Client: The site mixes exposed aromatic and aliphatic side chains with charged loops, so a binder must cover greasy surface without stranding polar groups. How does a 65-residue minibinder manage that on this gamma-glutamylcyclotransferase family protein from Clostridiaceae?

Target: MLETKVNMEVEEVKNVFVYGSLMNNFFNYERYLRDIILDRKKARVKGKLYHLAKRGYPALVDGKDFVYGELISFKNFKENLKILDKMEGYIRENDSSNEYNRILTDVEVLEGESARIQKAYVYKYNDKNNKIDKNDIYVHHGDWRKFMIQYIS

Starting binder: SESEVRERIARILRRYIRELKRELRNALKNGGDEDVMERLLGTVQFLEKLLRYLEGDDDYPPFRV

Predicted starting complex, target first:
Amino acid sequence: MLETKVNMEVEEVKNVFVYGSLMNNFFNYERYLRDIILDRKKARVKGKLYHLAKRGYPALVDGKDFVYGELISFKNFKENLKILDKMEGYIRENDSSNEYNRILTDVEVLEGESARIQKAYVYKYNDKNNKIDKNDIYVHHGDWRKFMIQYIS
Amino acid sequence: SESEVRERIARILRRYIRELKRELRNALKNGGDEDVMERLLGTVQFLEKLLRYLEGDDDYPPFRV
């Protein structure tokens, strides 16, 4: 009998890095994540962070800064990832109509004695098809929560 | 009238937003609970978007990220 092995697979990526209103206690966390969240850890990625002033939410683009947020896991990952895709305006890979692109990136987990790097999905702003304009605000320290507390207060 | 109702609601929202911002500033000054400050921030953000919609911003953007 030919062996058809079900490989002991390395678990596929089941985490998302969030850096805006999907973070704990923000509007989209309460709307999309509260009832399904499994784990939430402080984390950062390499990039550059803007606040989209007219829209009121952040944009992660390529860059050399650190951008701070949360590495999350949640129930029914594939199904709920599709819900997040729709909310983020991600249609499909390489679609010029995407507002955000879901990509795989290295994420540094900031909890514990030593930093750990792991792969996770992130919603990166599609700045090739949606310009960052001069009214948008560069968040130089990379922390949208900290920025919003100062910006709103 | 519809216009008078909209204006009254807008006035109430502005008052609540001002009060919540004051609470956020006090929490920052006093080293308040991070979770409380984050909830205050999220509430202010939502109310400001609602106020923009109420004041005639018909292109109210969807919430992203």

Consultant: Every structure and outcome here is a computational prediction, with no assay behind it. The binder's two helices lie against target F26, F27, M148, I149 and I152, while its tail reaches toward target Y19, E99 and Y100.

Client: What does the first step, E38L with R52M, do?

Consultant: It is predicted to be neutral, so the baseline stays. Binder position 38 trades a hydrogen bond to target N25 and a salt bridge to R145 for packing on F26 and I149. Position 52 loses its bond to target K54's backbone. Gains and losses may cancel.

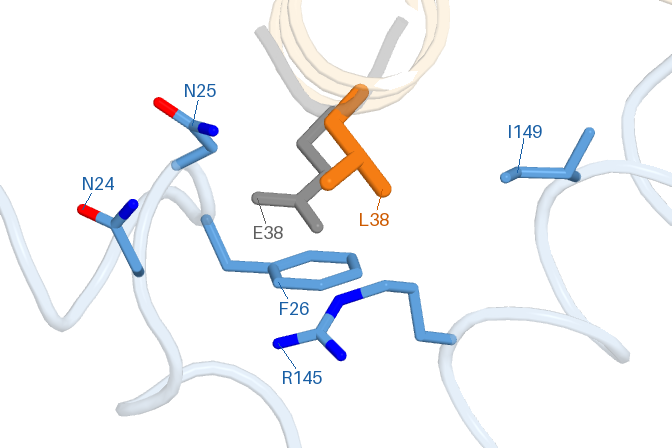
E38L near target N25, F26, R145 and I149, with the old side chain gray, the new one orange and target residues blue. Only one of the repeated predictions is pictured each time, with dashes for its possible hydrogen bonds; the description keeps to bonds found in a majority of the models.

Client: And R25E, E38K, L41N and R64F?

Consultant: They are predicted to impair binding, leaving no reliable pose. Plausibly, binder K38 repels target R145, N41 suits the hydrophobic patch poorly, and F64 cannot pair with target E99.

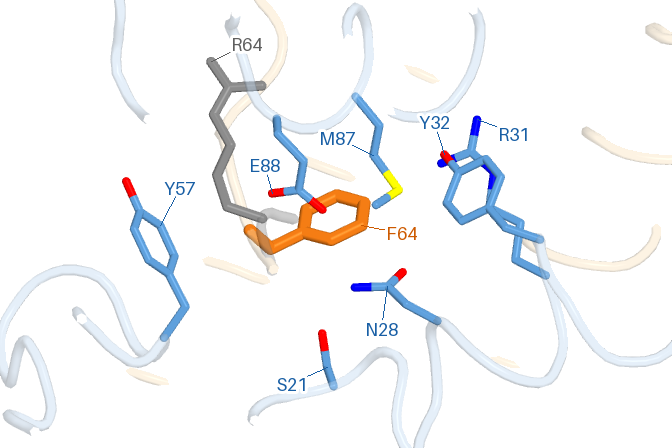
R64F near target Y57, M87 and E88.

Client: What about K21D, R39L, F46A and P61A?

Consultant: The predicted effect is negative, and the placement is uncertain. Shortening binder K21 and F46 could sacrifice their packing on target I152 and F27, respectively.

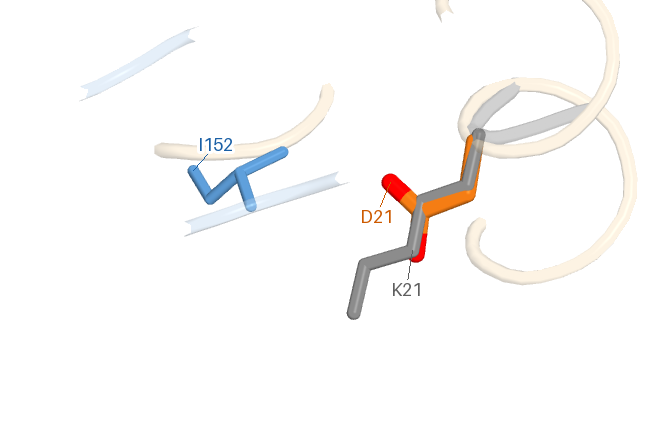
K21D near target I152, with the variant laid onto the earlier pose.

Client: G42S alone?

Consultant: It is predicted to be beneficial and becomes the baseline. The glycine in the binder's second helix only grazes the target, whereas serine packs on target F26 and hydrogen-bonds to F27's backbone. A small hydroxyl-bearing side chain seems to fill the gap. Binder Y60 also gains contact with target R55.

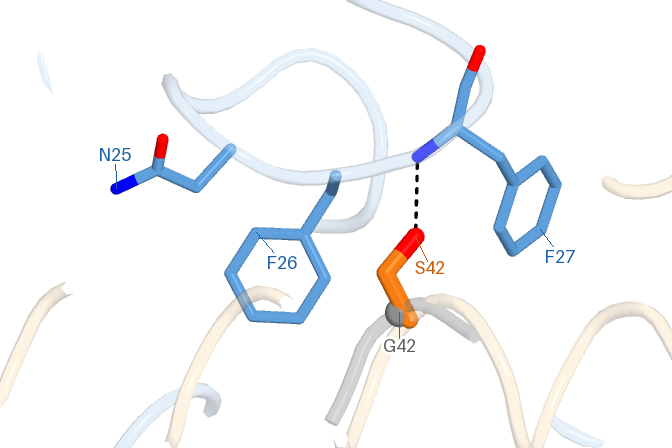
G42S beside target N25, F26 and F27.

Client: Now V44I, Y60F, P61H and R64K.

Consultant: This set is predicted to bind better and is carried forward. Binder I44 still touches target I152, H61 takes up packing on R55 as F60 lets go, and K64 keeps the E99 salt bridge while adding a backbone bond to S21. Binder K49 also bonds to target R55's backbone. No substitution can take sole credit.

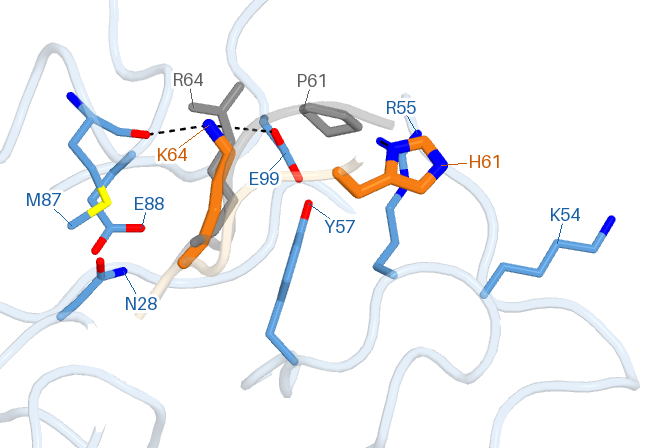
R64K and P61H near target R55, Y57, M87 and E99.

Client: E38F, S42E, Q45W and D58F?

Consultant: They are predicted to be strongly deleterious, with no dependable pose. Binder F38 cannot form the salt bridge to target R145, and larger side chains at 42 and 45 may crowd the surface around target F26 and M148.

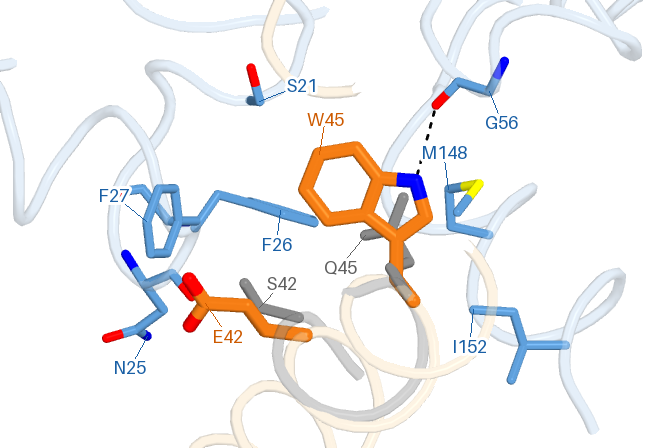
Q45W and S42E near target F26, F27, M148 and I152.

Client: R25E, F46N and D58Q?

Consultant: The variant underperforms badly in silico and finds no convincing position. Binder R25's packing on target S153 and F46's on F27 are at stake, but the cause is unresolved.

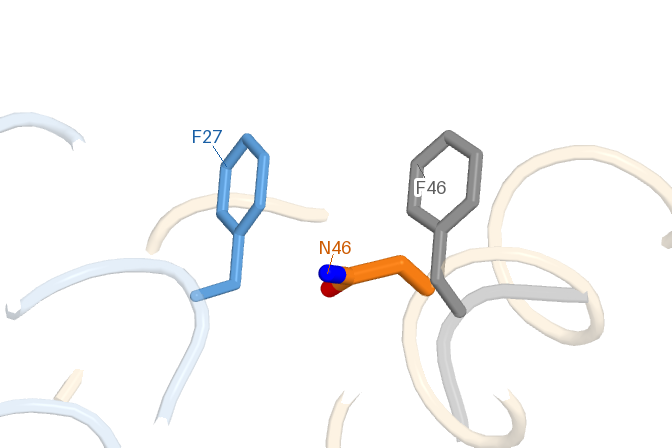
F46N beside target F27.

Client: What follows from R25M, L41P and K64R?

Consultant: The design is predicted to bind much worse. Binder M25 and R64 keep their predecessors' contacts, while P41 loses target F26. Proline lacks the amide hydrogen a helix needs, making it the likeliest culprit.

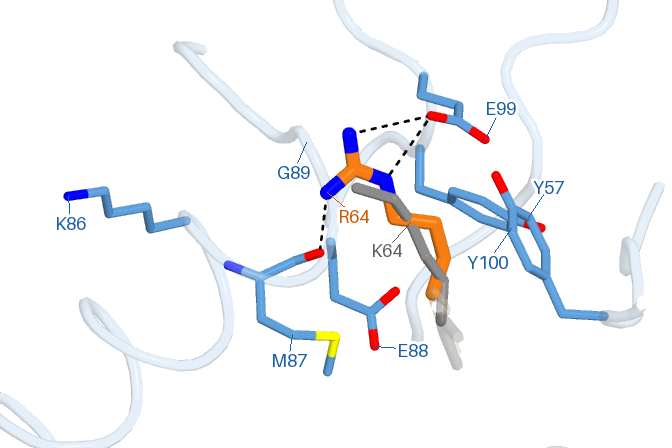
K64R near target Y57, M87 and E99.

Client: D35T, Q45V, K49D and P62Y?

Consultant: The predicted effect is sharply negative. Binder position 35 loses its hydrogen bond to target N25, and 49 its bond to R55's backbone. The short V45 touches target F27 instead of W144, M148 and I152, while Y62 makes only glancing contact.

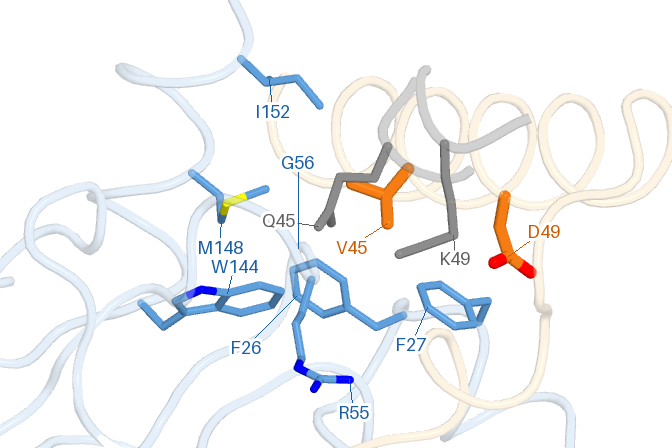
Q45V and K49D near target F27, R55, W144 and M148.

Client: How about E7P with D59E?

Consultant: The pair is predicted to improve binding and enters the baseline. Neither position, in the binder's first helix or its tail, steadily touches the target before or after, so contacts do not explain the gain.

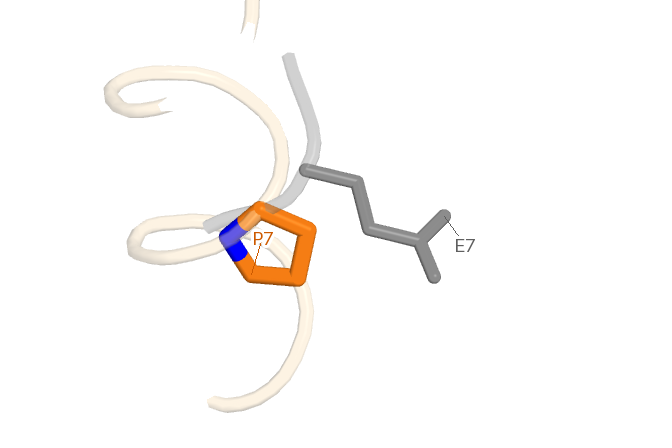
E7P, with no target residue close enough to be drawn.

Client: R39K with F46E?

Consultant: Together they are predicted to be deleterious. Binder K39 still packs on target N25 but lacks arginine's hydrogen bond to it and salt bridge to E30. Binder E46 stays against target F27, without an aromatic ring. Either change could contribute.

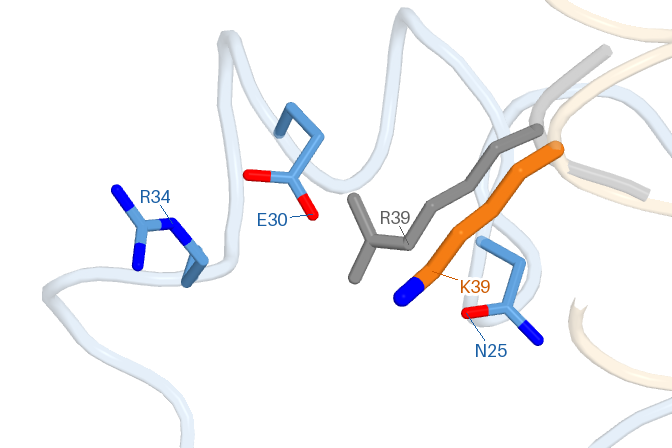
R39K near target N25 and E30.

Client: S1M, M37I, R39K and Q45M?

Consultant: This combination outperforms the baseline in silico and replaces it. Binder M45 keeps target W144, M148 and I152 and adds F26; a flexible, nonpolar chain plausibly suits that patch. K39 again gives up its polar bonds, and M1 and I37 make no lasting contact. Methionine 45 is a reasonable but unproven explanation.

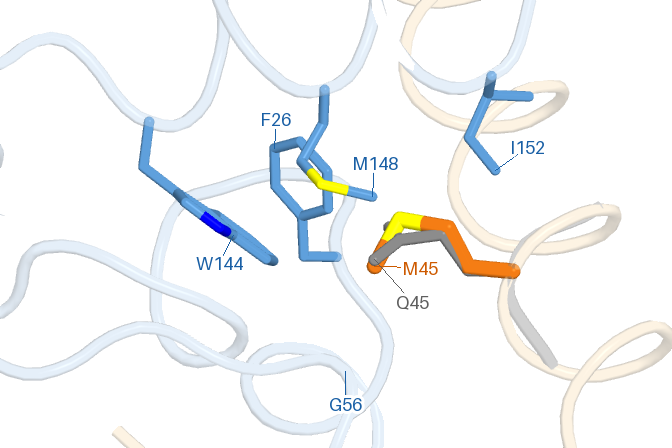
Q45M among target F26, W144, M148 and I152.

Client: R25E, D35F, I44T and K64L?

Consultant: They are predicted to impair binding severely. Binder L64 retains its packing but loses the salt bridge to target E99 and the bonds to S21 and M87, suggesting that shape alone is insufficient there. Binder F35 cannot hydrogen-bond to target N25, E25 leaves S153, and T44 still touches I152.

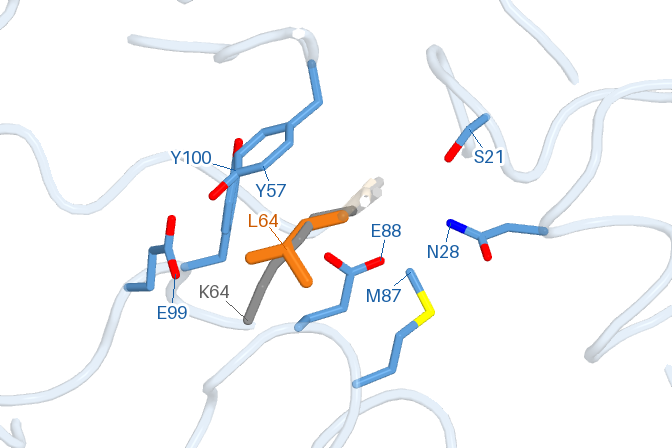
K64L near target S21, M87 and E99.

Client: K39R, L41A and R52A?

Consultant: No real change is predicted, and the baseline stands. Binder A41 keeps only target I152, losing F26, M148 and I149, while A52 gives up a marginal contact. Compensation may come from binder R39 bonding to target N25 again, and from L24 and I37 reaching I152 and I149.

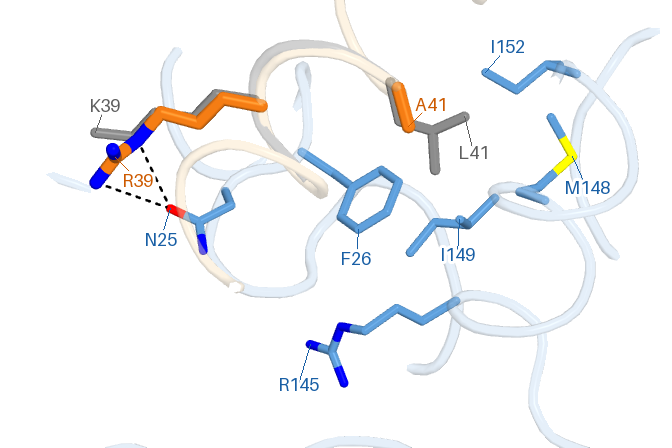
L41A and K39R near target N25, F26, M148 and I152.

Client: V65Y by itself?

Consultant: The predicted effect is strongly negative. The binder's terminal valine nestles against target Y19, P58 and Y100, with its backbone bonded to G20 and E88. Tyrosine loses all of this and merely brushes target R31 and Y32. The ring is probably too large for the pocket.

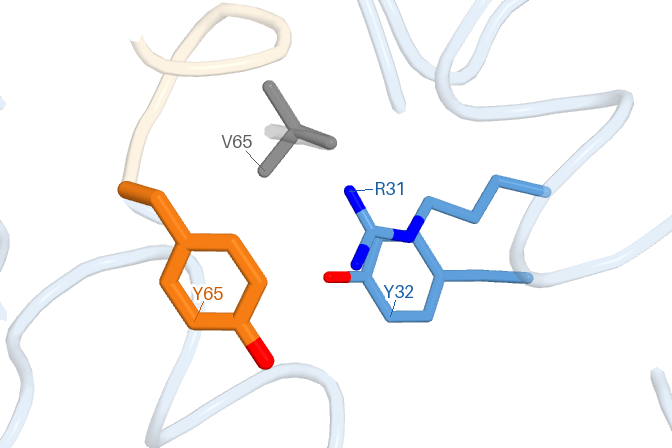
V65Y near target R31 and Y32, with the old binder laid onto the new pose.

Client: D35N, S42L, M45T and K64N?

Consultant: This variant is predicted to bind far worse, and its pose is unreliable. Binder L42 lacks the hydroxyl that bonds to target F27, T45 offers less reach into the hydrophobic patch, and N64 has no charge for target E99. Any of these could matter.

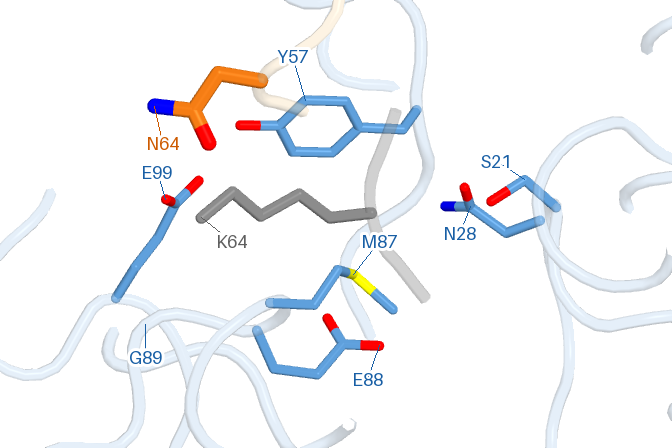
K64N near target M87 and E99, with the variant laid onto the earlier pose.

Client: E2P, F46E and K49Y?

Consultant: The step is predicted to be beneficial and is kept. Binder E46 still packs on target F27, Y49 drops the bond to R55, and P2 makes no steady contact. Elsewhere, binder I37 gains target I149, E59 gains K54, and M45 shifts from F26 and I152 to F27. The contacts give no clear reason, but F46E, like R39K, now appears in both a predicted loss and a predicted gain, so context seems to matter.

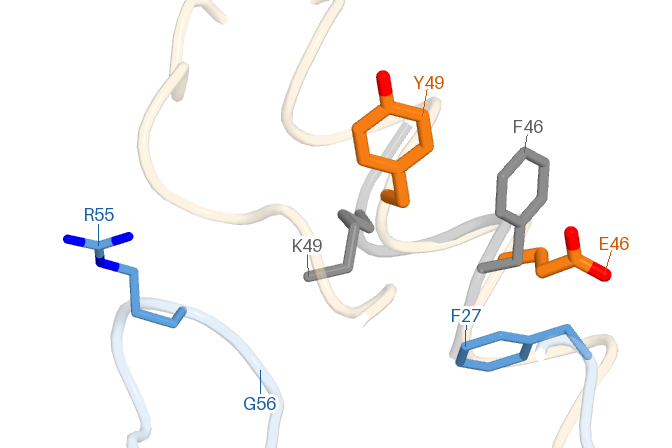
F46E and K49Y near target F27, R55 and G56.

Client: What does E59R do?

Consultant: It is predicted to be highly deleterious. Binder E59 rests against target K54, and arginine puts a positive charge beside that lysine. Although R59's backbone bonds to target R55, binder H61 loses its own bond there. Repulsion probably disturbs the tail.

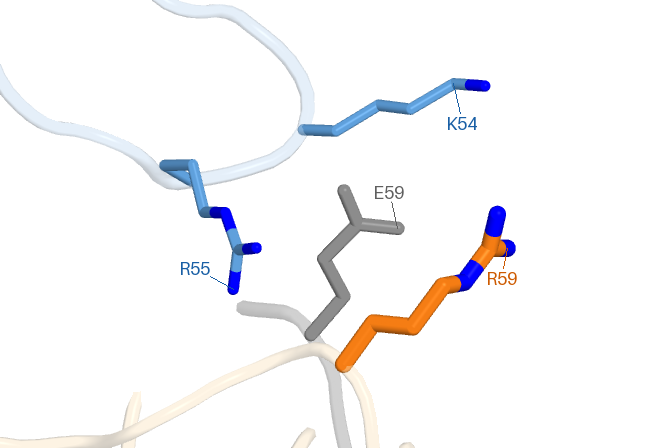
E59R beside target K54 and R55.

Client: D35S, E38A, E46D and E59N?

Consultant: They underperform by a wide margin in silico. Binder positions 35 and 38 lose their hydrogen bonds to target N25, and 38 its salt bridge to R145. Binder D46 no longer holds target F27, and N59 only skims K54. Shorter side chains apparently shed contacts without replacing them.

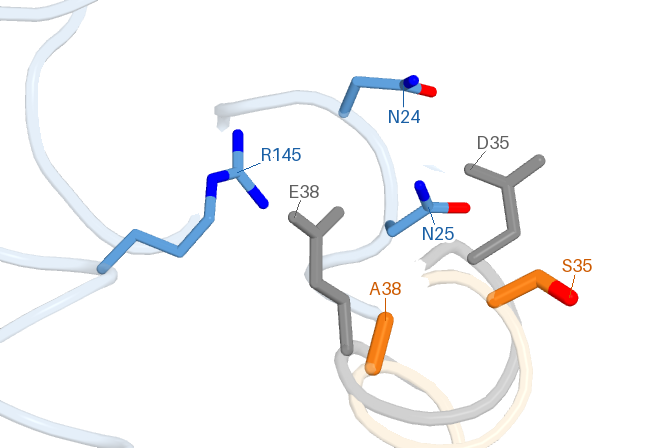
E38A and D35S near target N25 and R145.

Client: Which design comes out best overall?

Consultant: The baseline reached with E2P, F46E and K49Y. It is predicted to bind far better than the start, with a confidently modelled interface. It also carries S1M, E7P, M37I, R39K, G42S, V44I, Q45M, D59E, Y60F, P61H and R64K.

Final binder: MPSEVRPRIARILRRYIRELKRELRNALKNGGDEDVIEKLLSTIMELEYLLRYLEGDDEFHPFKV

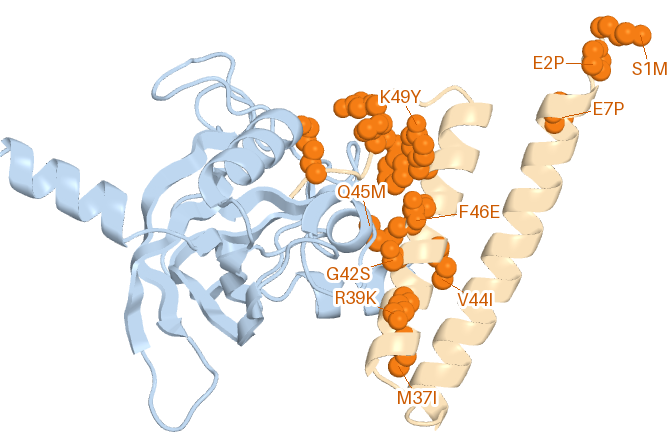
The final complex, with the target pale blue, the binder pale orange and side chains that differ from the start as orange spheres.

Client: So what does this target want from a binder?

Consultant: Single substitutions give the clearest guidance. The predictions favor serine over glycine at binder position 42, against target F26 and F27; a compact valine at 65, in the pocket by target Y19 and Y100; and glutamate over arginine at 59, beside target K54.

Less directly, they favor lysine or arginine at binder position 64 for target E99, and nonpolar side chains at 41, 44 and 45 over target M148 and I152, though alanine at 41 is tolerated in one combination. Acidic side chains at binder positions 35 and 38 suit target N25 and R145, with leucine a possible alternative at 38.

They argue against bulk at binder position 65 and positive charge at 59. More tentatively, they disfavor large side chains at 42, proline at 41, short side chains at 45 and an uncharged residue at 64.